The surface this antibody fragment covers has two parts: one face of a helix, mixing leucines with polar and charged residues, and a neighboring strand that runs into a short loop. It belongs to a DUF4376 domain-containing protein from Neptunomonas japonica.

The target sequence is: MKTLLHNSPPEILALRKKAHRDSEVSKILVTTSTGKVFDGDEKSQDRMARVVAVGEAGMTTQWKMADNSTQTATWEEIKEALLLAGQAQTNVWVA

The starting Fv is: VH: QVQLVQSGAEVKKPGSSVKVSCKASGGNFNTILIIWVRQAPGQGLEWMGRIGPLLGITNYAQKFQGRVTITADKSTTTAYMELSSLRSEDTAVYYCAREDQLIPDIGAEDWGQGTLVTVSS VL: DIQMTQSPSTLSASVGDRVTITCRASQSISDALAWYQQKPGKAPKLLIYKADNLLSGVPSRFSGSGSGTEFTLTISSLQPDDFATYYCQQIYSDPPTFGQGTKLEIK

In silico complex, binder last:
């Protein structure tokens, strides 16, 4: 709650906005064209990016899905998930 | 908030093919799934397949595997469904619909108006 | 494929009635179930997602419940606009199958 009796300095308002964006990014979930739901938080994006960078089309890996199940995911699915999560994060930043 | 406009009705002969278009406007074409669902006269809804336009990745129901091809053109924000080797049983209204890739498990929020395909001699 | 079975296939009711439509999955689908309403000549309209979440703009007389294999759609006080065919759909695994539909008719 923001009141007229509470004058927050600009740096405190900036910290509150950052905390909200961080919270929304931590909740990102994406559904690939193959119907799988991936966590899309920044840590998950980092792991996806490492797989995309060192892998290639046709490769597979075991991946922990958003529902905590472990499934075989293709390099293509992980690339799609990474790109979608990046777009979701961009949506949070420009909102 | 995504509007889907489909191509017009078609009359086809058995053995031929049909290609139905689905133009999407509004939203971000690269973060949606376009799904195709058909409904024979007096019958229920039948899921055919979907495409994620971002990378062009598709998935088809086994019943249609080998006969259906779903594509997307990102530059025109248009998806296409082509069904080959048509039979009279393929007479149906064909719908495209949109699901969100950034919010899981919602289902199909926006639907095209439907395209009647009639297969007869 | 996961089979979705709706009951009843046809339901006759009067304005003001409370009606319940059931959808059963052949295996657990968690809460990954959607309900659609379809009127003759129109595309389906999404009503409920994740079993019990009402889509914005859908009247509050509609509600959903269930998880696992058994799900219900309830209309608490039937209105003239509610006479339609209702479909459930599982979106848990591919292919995301529909139930066969329940036609809700005026008595």
């Amino acid at each position: 709650m923001k009141t007229l009796l509470h004058n927050s300095p600009p740096e405190i308002l900036a910290l509150r906005k950052k905390a909200h964006r961080d919270s929304e990014v931590s909740k990102i979930l994406v559904t690939t064209s193959t119907g799988k739901v991936f966590d899309g938080d920044e840590k998950s994006q980092d792991r996806m990016a490492r797989v995309v960078a060192v892998g290639e089309a046709g490769m597979t890996t075991q991946w922990k899905m958003a529902d905590n199940s472990t499934q075989t995911a293709t390099w293509e699915e992980i690339k799609e998930a990474l790109l979608l999560a990046g777009q979701a994060q961009t949506n949070v930043w420009v909102a | 908030q995504v509007q889907l406009v489909q191509s017009g009705a078609e009359v086809k002969k058995p053995g031929s093919s049909v290609k139905v278009s689905c133009k999407a406007s509004g939203g971000n074409f690269n973060t949606i799934l376009i799904i195709w669902v058909r409904q024979a006269p007096g019958q229920g809804l039948e899921w055919m397949g979907r495409i994620g336009p971002l990378l062009g990745i598709t998935n088809y129901a086994q019943k249609f595997q080998g006969r259906v091809t779903i594509t997307a053109d990102k530059s025109t924000t248009t998806a296409y469904m082509e069904l080959s080797s048509l039979r009279s049983e393929d007479t149906a209204v064909y719908y495209c619909a949109r699901e969100d890739q950034l919010i899981p498990d919602i289902g199909a929020e926006d639907w095209g108006q439907g395209t009647l395909v009639t297969v007869s001699s | 494929d996961i089979q979705m079975t709706q009951s009843p296939s046809t339901l006759s009711a009067s304005v003001g009635d409370r009606v319940t439509i059931t959808c059963r999955a052949s295996q657990s689908i968690s809460d990954a179930l959607a309900w659609y309403q379809q009127k003759p000549g129109k595309a389906p309209k999404l009503l409920i997602y994740k079993a019990d979440n009402l889509l914005s703009g859908v009247p509050s007389r509609f509600s959903g419940s269930g998880s696992g294999t058994e799900f219900t759609l309830t209309i608490s006080s039937l209105q003239p606009d509610d006479f339609a065919t209702y479909y459930c759909q599982q979106i848990y695994s591919d292919p995301p199958t529909f139930g066969q539909g329940t036609k809700l008719e005026i008595k």

Binder residues carry H: for the heavy chain or L: for the light, numbered sequentially along each chain, and target residues have no prefix. Nothing here is measured: the structures are predicted, and each outcome comes from comparing modelled interfaces. Every round edits the parent, meaning the best design so far.

## Round 1

We begin with L:N53T, in CDR-L2 and off the interface, and L:D94S, in CDR-L3, where the aspartate grazes T34. The pair ranks better and becomes the parent. The serine still only grazes T34, while H:L55 gains packing on L83. Shedding a negative charge may help near a helix bearing E76 and E80, though neither edit is tested alone.

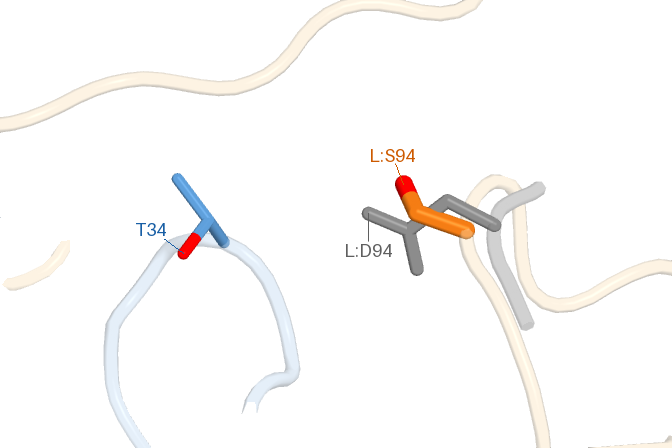
L:D94S beside T34, with the old side chain gray, the new one orange and target residues blue. Here and below, any dashes link polar atoms that lie close in one sampled model; the description keeps to bonds found in a majority of the models.

## Round 2

Next come H:T58A and H:N59S in CDR-H2, and H:D105G in CDR-H3. Only H:N59 reaches the target, brushing S33. The set is computed to be favorable and is carried forward. H:S59 hydrogen-bonds to the S33 backbone, while H:G52 loses its bond to S33 and H:I57 leaves E80. The shorter serine may fit the loop better, and another acid is gone, but the credit cannot be divided.

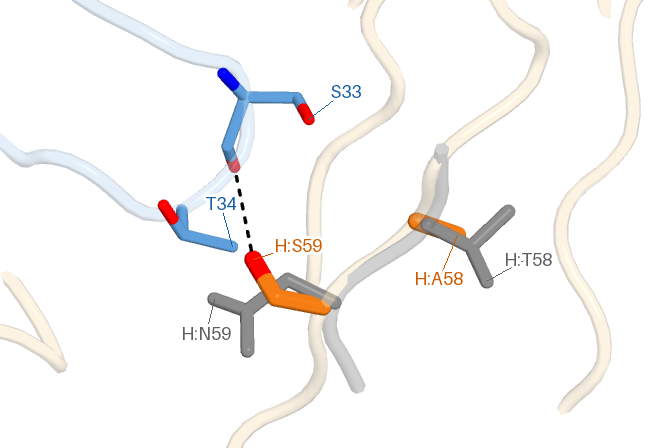
H:N59S and H:T58A near S33 and T34.

## Round 3

H:T31S shortens a CDR-H1 residue lying against L84 and Q87, and H:P104D replaces a CDR-H3 proline resting on L29, V30 and V37. The variant ranks worse. The serine hardly reaches the helix, and the aspartate loses V30. H:I103 gains backbone hydrogen bonds to L29 and T31, but these apparently cannot offset thinner packing and a charge against nonpolar side chains.

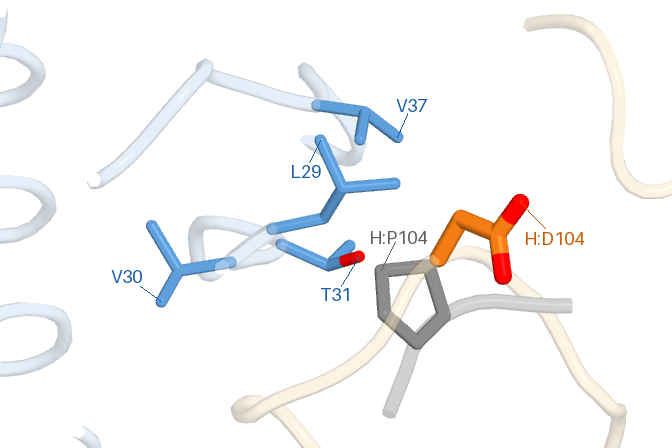
H:P104D with L29, V30, T31 and V37.

## Round 4

H:L33Y changes a CDR-H1 leucine that sits against S33. H:I57L changes a residue that contacts S33 and E76 and bonds to S33 through its backbone. Together they are predicted to be severely damaging, and no reliable pose emerges. A tyrosine may crowd the loop, or leucine's different branching may fit poorly.

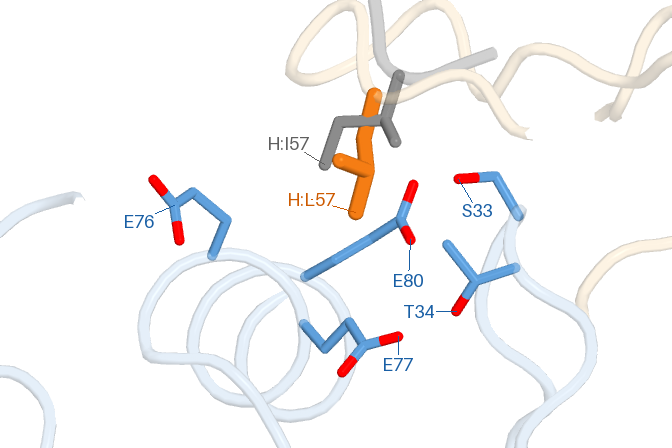
H:I57L with S33, T34, E76, E77 and E80.

## Round 5

H:E99Q and H:G107S in CDR-H3, and L:L55A in CDR-L2, all alter residues without steady target contact. This design is predicted to bind more tightly and becomes the parent. H:Q99 just reaches T31, yet H:I57 and H:S59 lose their hydrogen bonds to S33, and H:I57 leaves E76. The contacts do not explain the gain, though once again an acid has been removed.

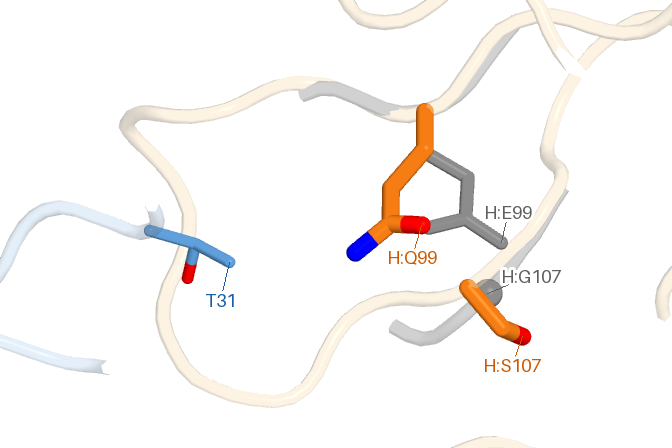
H:E99Q and H:G107S, with T31 of the target.

## Round 6

H:T31S and H:P104D return, joined by H:I57T. The old residues contact L84 and Q87, L29, and S33, respectively. The combination is computed to be strongly unfavorable, and its placement is uncertain. Trimming nonpolar surface at three points may leave too little to seat the antibody.

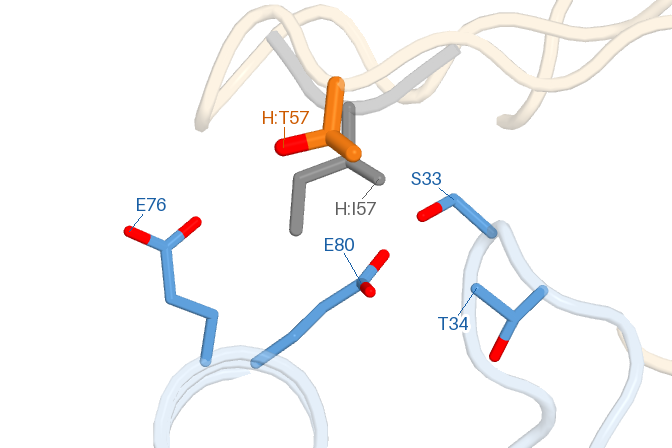
H:I57T near S33, T34, E76 and E80, overlaid on the parent's pose.

## Round 7

H:L33A shrinks a contact with S33, and H:L55W enlarges the CDR-H2 leucine lying on K79 and E80. H:Q101H replaces a CDR-H3 glutamine that pairs backbones with T31, makes further hydrogen bonds to that backbone and to E80, and touches L84. The variant ranks far worse, without a dependable pose. Histidine probably cannot reproduce glutamine's reach, although either size change could also be responsible.

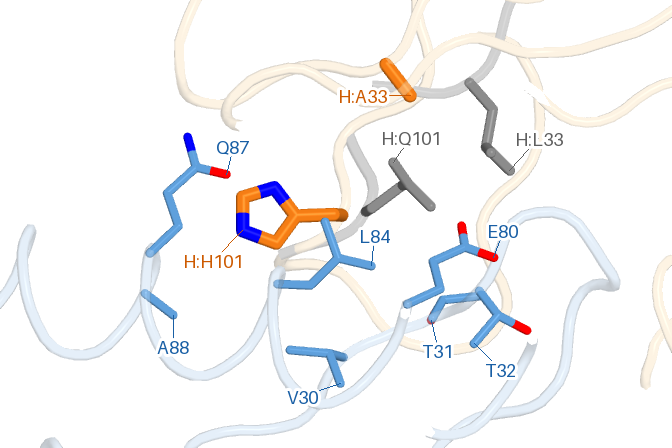
H:Q101H and H:L33A with V30 to T32, E80, L84, Q87 and A88.

## Round 8

H:R50P replaces the CDR-H2 arginine that hydrogen-bonds to the backbone of S33 and T34. H:L54H changes a leucine on L83 and L84, and H:L102M one on V30, L84 and A88. The prediction is strongly deleterious, with no settled binding mode. Proline cannot donate those bonds, and histidine likely suits the leucine patch poorly.

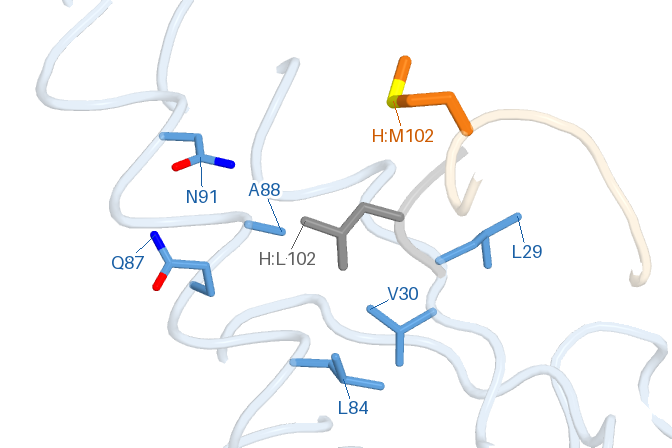
H:L102M near L29, V30, L84, Q87, A88 and N91, overlaid on the parent's pose.

## Round 9

H:N28G removes a CDR-H1 side chain that skims Q87, while H:L54S and H:L102F alter the two leucines flanking L84. This design is predicted to bind much more weakly. The phenylalanine keeps the leucine's partners, but the glycine touches nothing and H:S54 only grazes L83. H:T31 also leaves the helix, although H:L55 and H:I57 gain contacts along it. Uncovering L84 is a plausible cost.

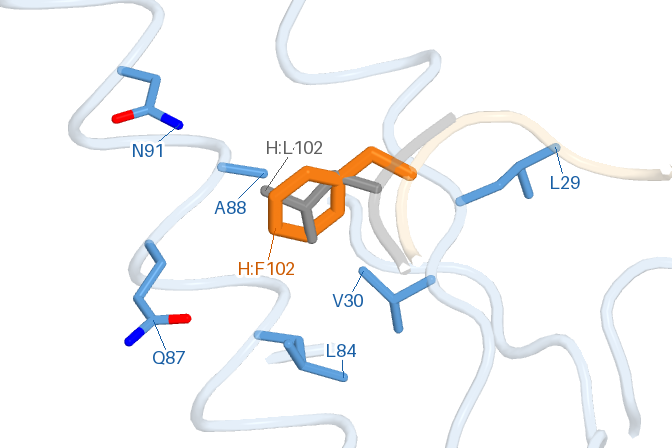
H:L102F with L29, V30, L84, Q87, A88 and N91.

## Round 10

H:I57N and H:P104Y change the contacts with S33 and L29, and H:Q101T shortens the glutamine linking T31 to E80. The set is predicted to be very damaging, and the complex cannot be placed with confidence. Threonine is probably too short to bridge strand and helix, though the other edits may contribute.

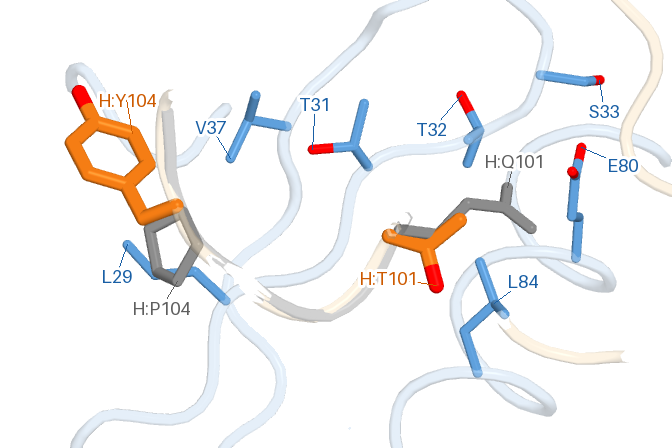
H:Q101T and H:P104Y with L29, T31 to S33, V37, E80 and L84.

## Round 11

H:T31I, H:L54K and H:L55M alter three residues that together cover K79, E80, L83, L84 and Q87. They rank far below the parent and yield no trustworthy pose. Placing lysine's charge against two target leucines is one likely problem.

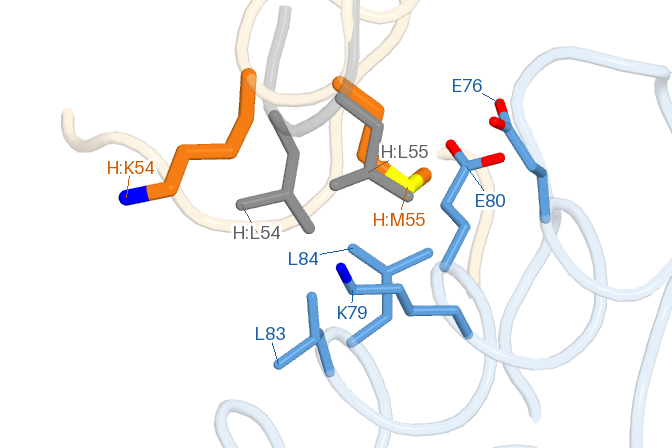
H:L55M and H:L54K near E76, K79, E80, L83 and L84, overlaid on the parent's pose.

## Round 12

H:I57T revisits the contact with S33. It comes with H:S107G, a reversion, and L:P95E in CDR-L3, both at positions off the interface. The result is computed to be unfavorable. The threonine barely reaches S33, even as H:S59 regains its bond there. Lost packing or the added acid could account for the decline.

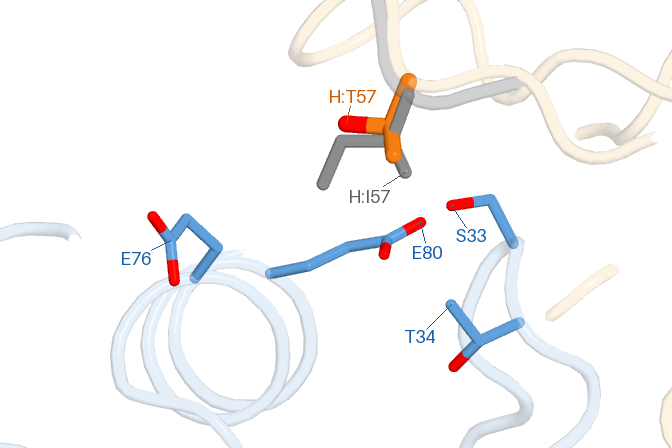
H:I57T with S33, T34, E76 and E80.

## Round 13

H:N28Q lengthens the residue skimming Q87, H:Q101F replaces the bridge between T31 and E80, and H:L102V shortens the leucine on V30, L84 and A88. The trio is predicted to be highly deleterious, leaving the pose unresolved. Phenylalanine offers no side-chain hydrogen bonds, and valine may underfill the space between strand and helix.

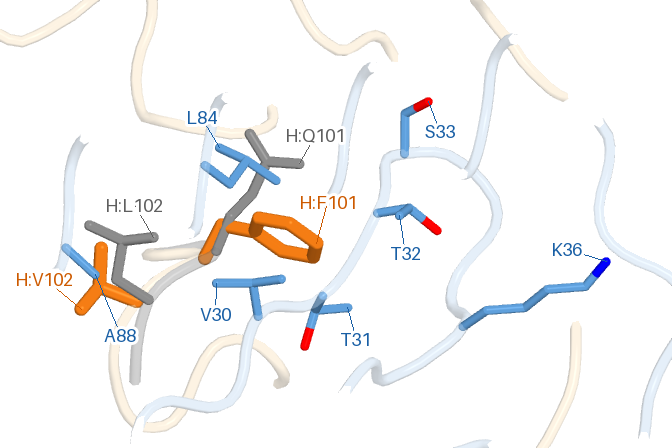
H:Q101F and H:L102V near V30 to S33, K36, L84 and A88, overlaid on the parent's pose.

## Round 14

H:L55K puts a positive charge where leucine lies across K79 and E80, and H:Q101Y puts a ring in place of the glutamine bonded to T31 and E80. The pair ranks much worse, with no convincing pose. Lysine could pair with E80 but also faces K79, and tyrosine's hydroxyl probably lands far from where the amide sits.

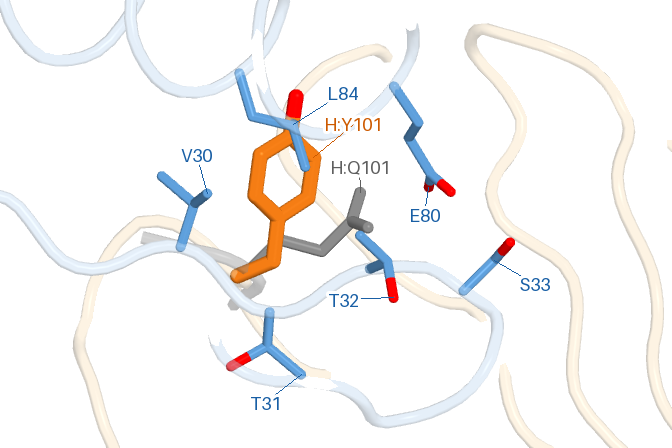
H:Q101Y near V30 to S33, E80 and L84, overlaid on the parent's pose.

## Round 15

H:N28Y and H:S59T change light contacts with Q87 and S33, and H:R50N shortens the arginine holding S33 and T34. Predicted binding is far weaker. The asparagine bonds only to the S33 backbone, the threonine brushes S33 and T34, and the tyrosine finds no partner. H:L55 and H:I57 add helix contacts, but arginine's longer reach to T34 seems to matter more.

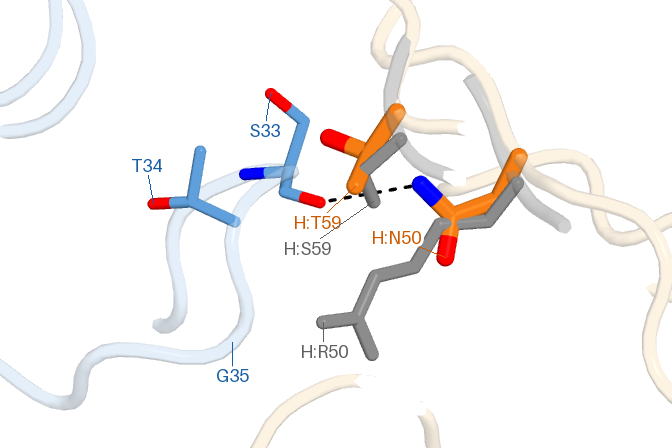
H:R50N and H:S59T with S33, T34 and G35.

## Round 16

H:L54I rebranches the leucine on L83 and L84, H:I57T trims the contact with S33, and L:P96T changes a CDR-L3 proline off the interface. The computed effect is strongly unfavorable. H:I54 keeps its partners and adds E80, H:T57 loses touch with the target, and H:L55 slides from K79 to E76. CDR-H2 may be shifting, so even this conservative-looking set could disturb the fit.

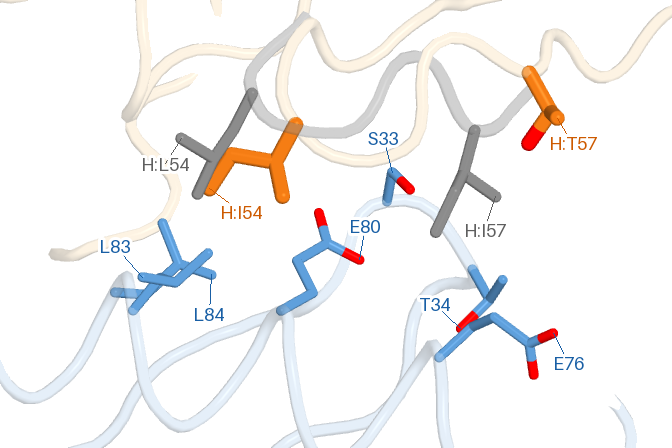
H:L54I and H:I57T with S33, T34, E76, E80, L83 and L84.

## Round 17

H:L54M and H:L55H replace the leucine pair covering K79, E80, L83 and L84, and H:P104L replaces the proline on L29. The variant ranks far worse and has no reliable placement. Leucine's shape may matter on the helix, and proline may help hold CDR-H3 in position.

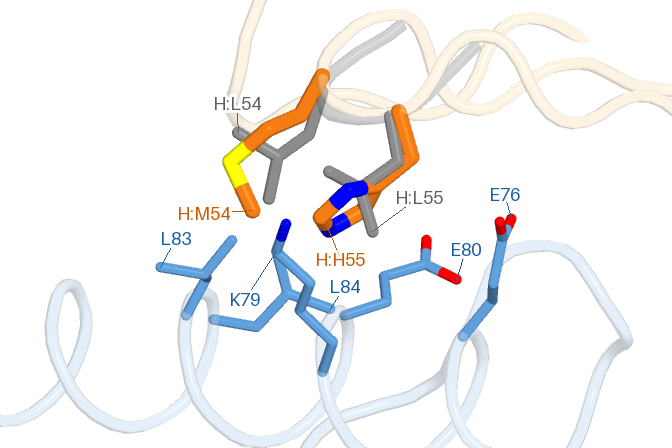
H:L55H and H:L54M near E76, K79, E80, L83 and L84, overlaid on the parent's pose.

## Round 18

H:N30T changes a CDR-H1 residue grazing L84, while H:R50K and H:Q101F replace the residues bonded to S33 and T34 and to T31 and E80. The edits are predicted to be severely damaging, and the pose is again uncertain. Lysine keeps the charge but lacks arginine's spread of donors, so both polar anchors may be compromised.

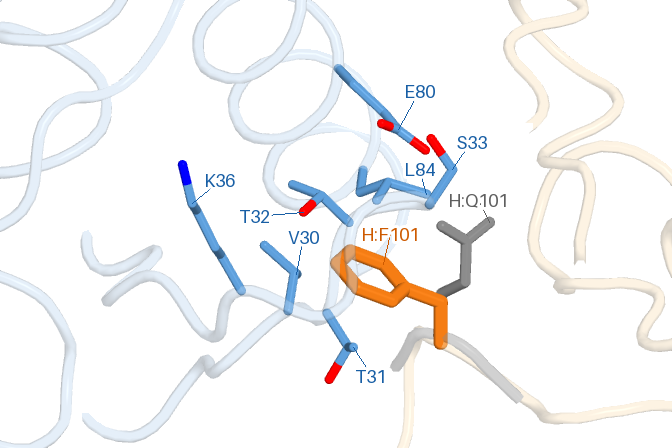
H:Q101F near V30 to S33, K36, E80 and L84, overlaid on the parent's pose.

## What the target asks for

The best design comes from round 5 and carries H:T58A, H:N59S, H:E99Q, H:D105G, H:G107S, L:N53T, L:L55A and L:D94S. It ranks far better than the start, with a confidently predicted interface.

Its sequence is: VH: QVQLVQSGAEVKKPGSSVKVSCKASGGNFNTILIIWVRQAPGQGLEWMGRIGPLLGIASYAQKFQGRVTITADKSTTTAYMELSSLRSEDTAVYYCARQDQLIPGISAEDWGQGTLVTVSS VL: DIQMTQSPSTLSASVGDRVTITCRASQSISDALAWYQQKPGKAPKLLIYKADTLASGVPSRFSGSGSGTEFTLTISSLQPDDFATYYCQQIYSSPPTFGQGTKLEIK

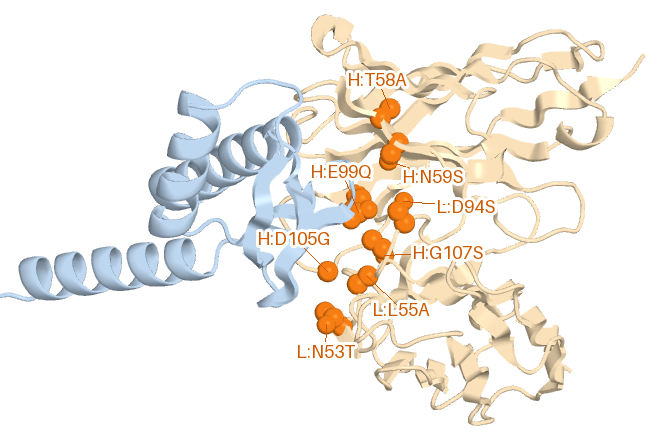
The final complex, with the target pale blue, the binder pale orange and side chains that differ from the start as orange spheres.

Because edits always come in groups, preferences at single positions remain inferences. On the helix, the predictions favor nonpolar cover: leucines at H:54 and H:102 around L84, another at H:55 across K79 and E80, and threonine at H:31. On the strand and loop, they favor long hydrogen-bond donors, with H:R50 reaching the backbone of S33 and T34 and H:Q101 joining T31 to E80. Compact nonpolar residues complete the fit, H:L33 and H:I57 against S33 and H:P104 against L29.

The predictions disfavor groups of edits that shorten these side chains, add rings or charges to them, or even swap in close relatives. The gains come at the margins, where every favorable round removes an acidic residue and leaves the central side chains in place.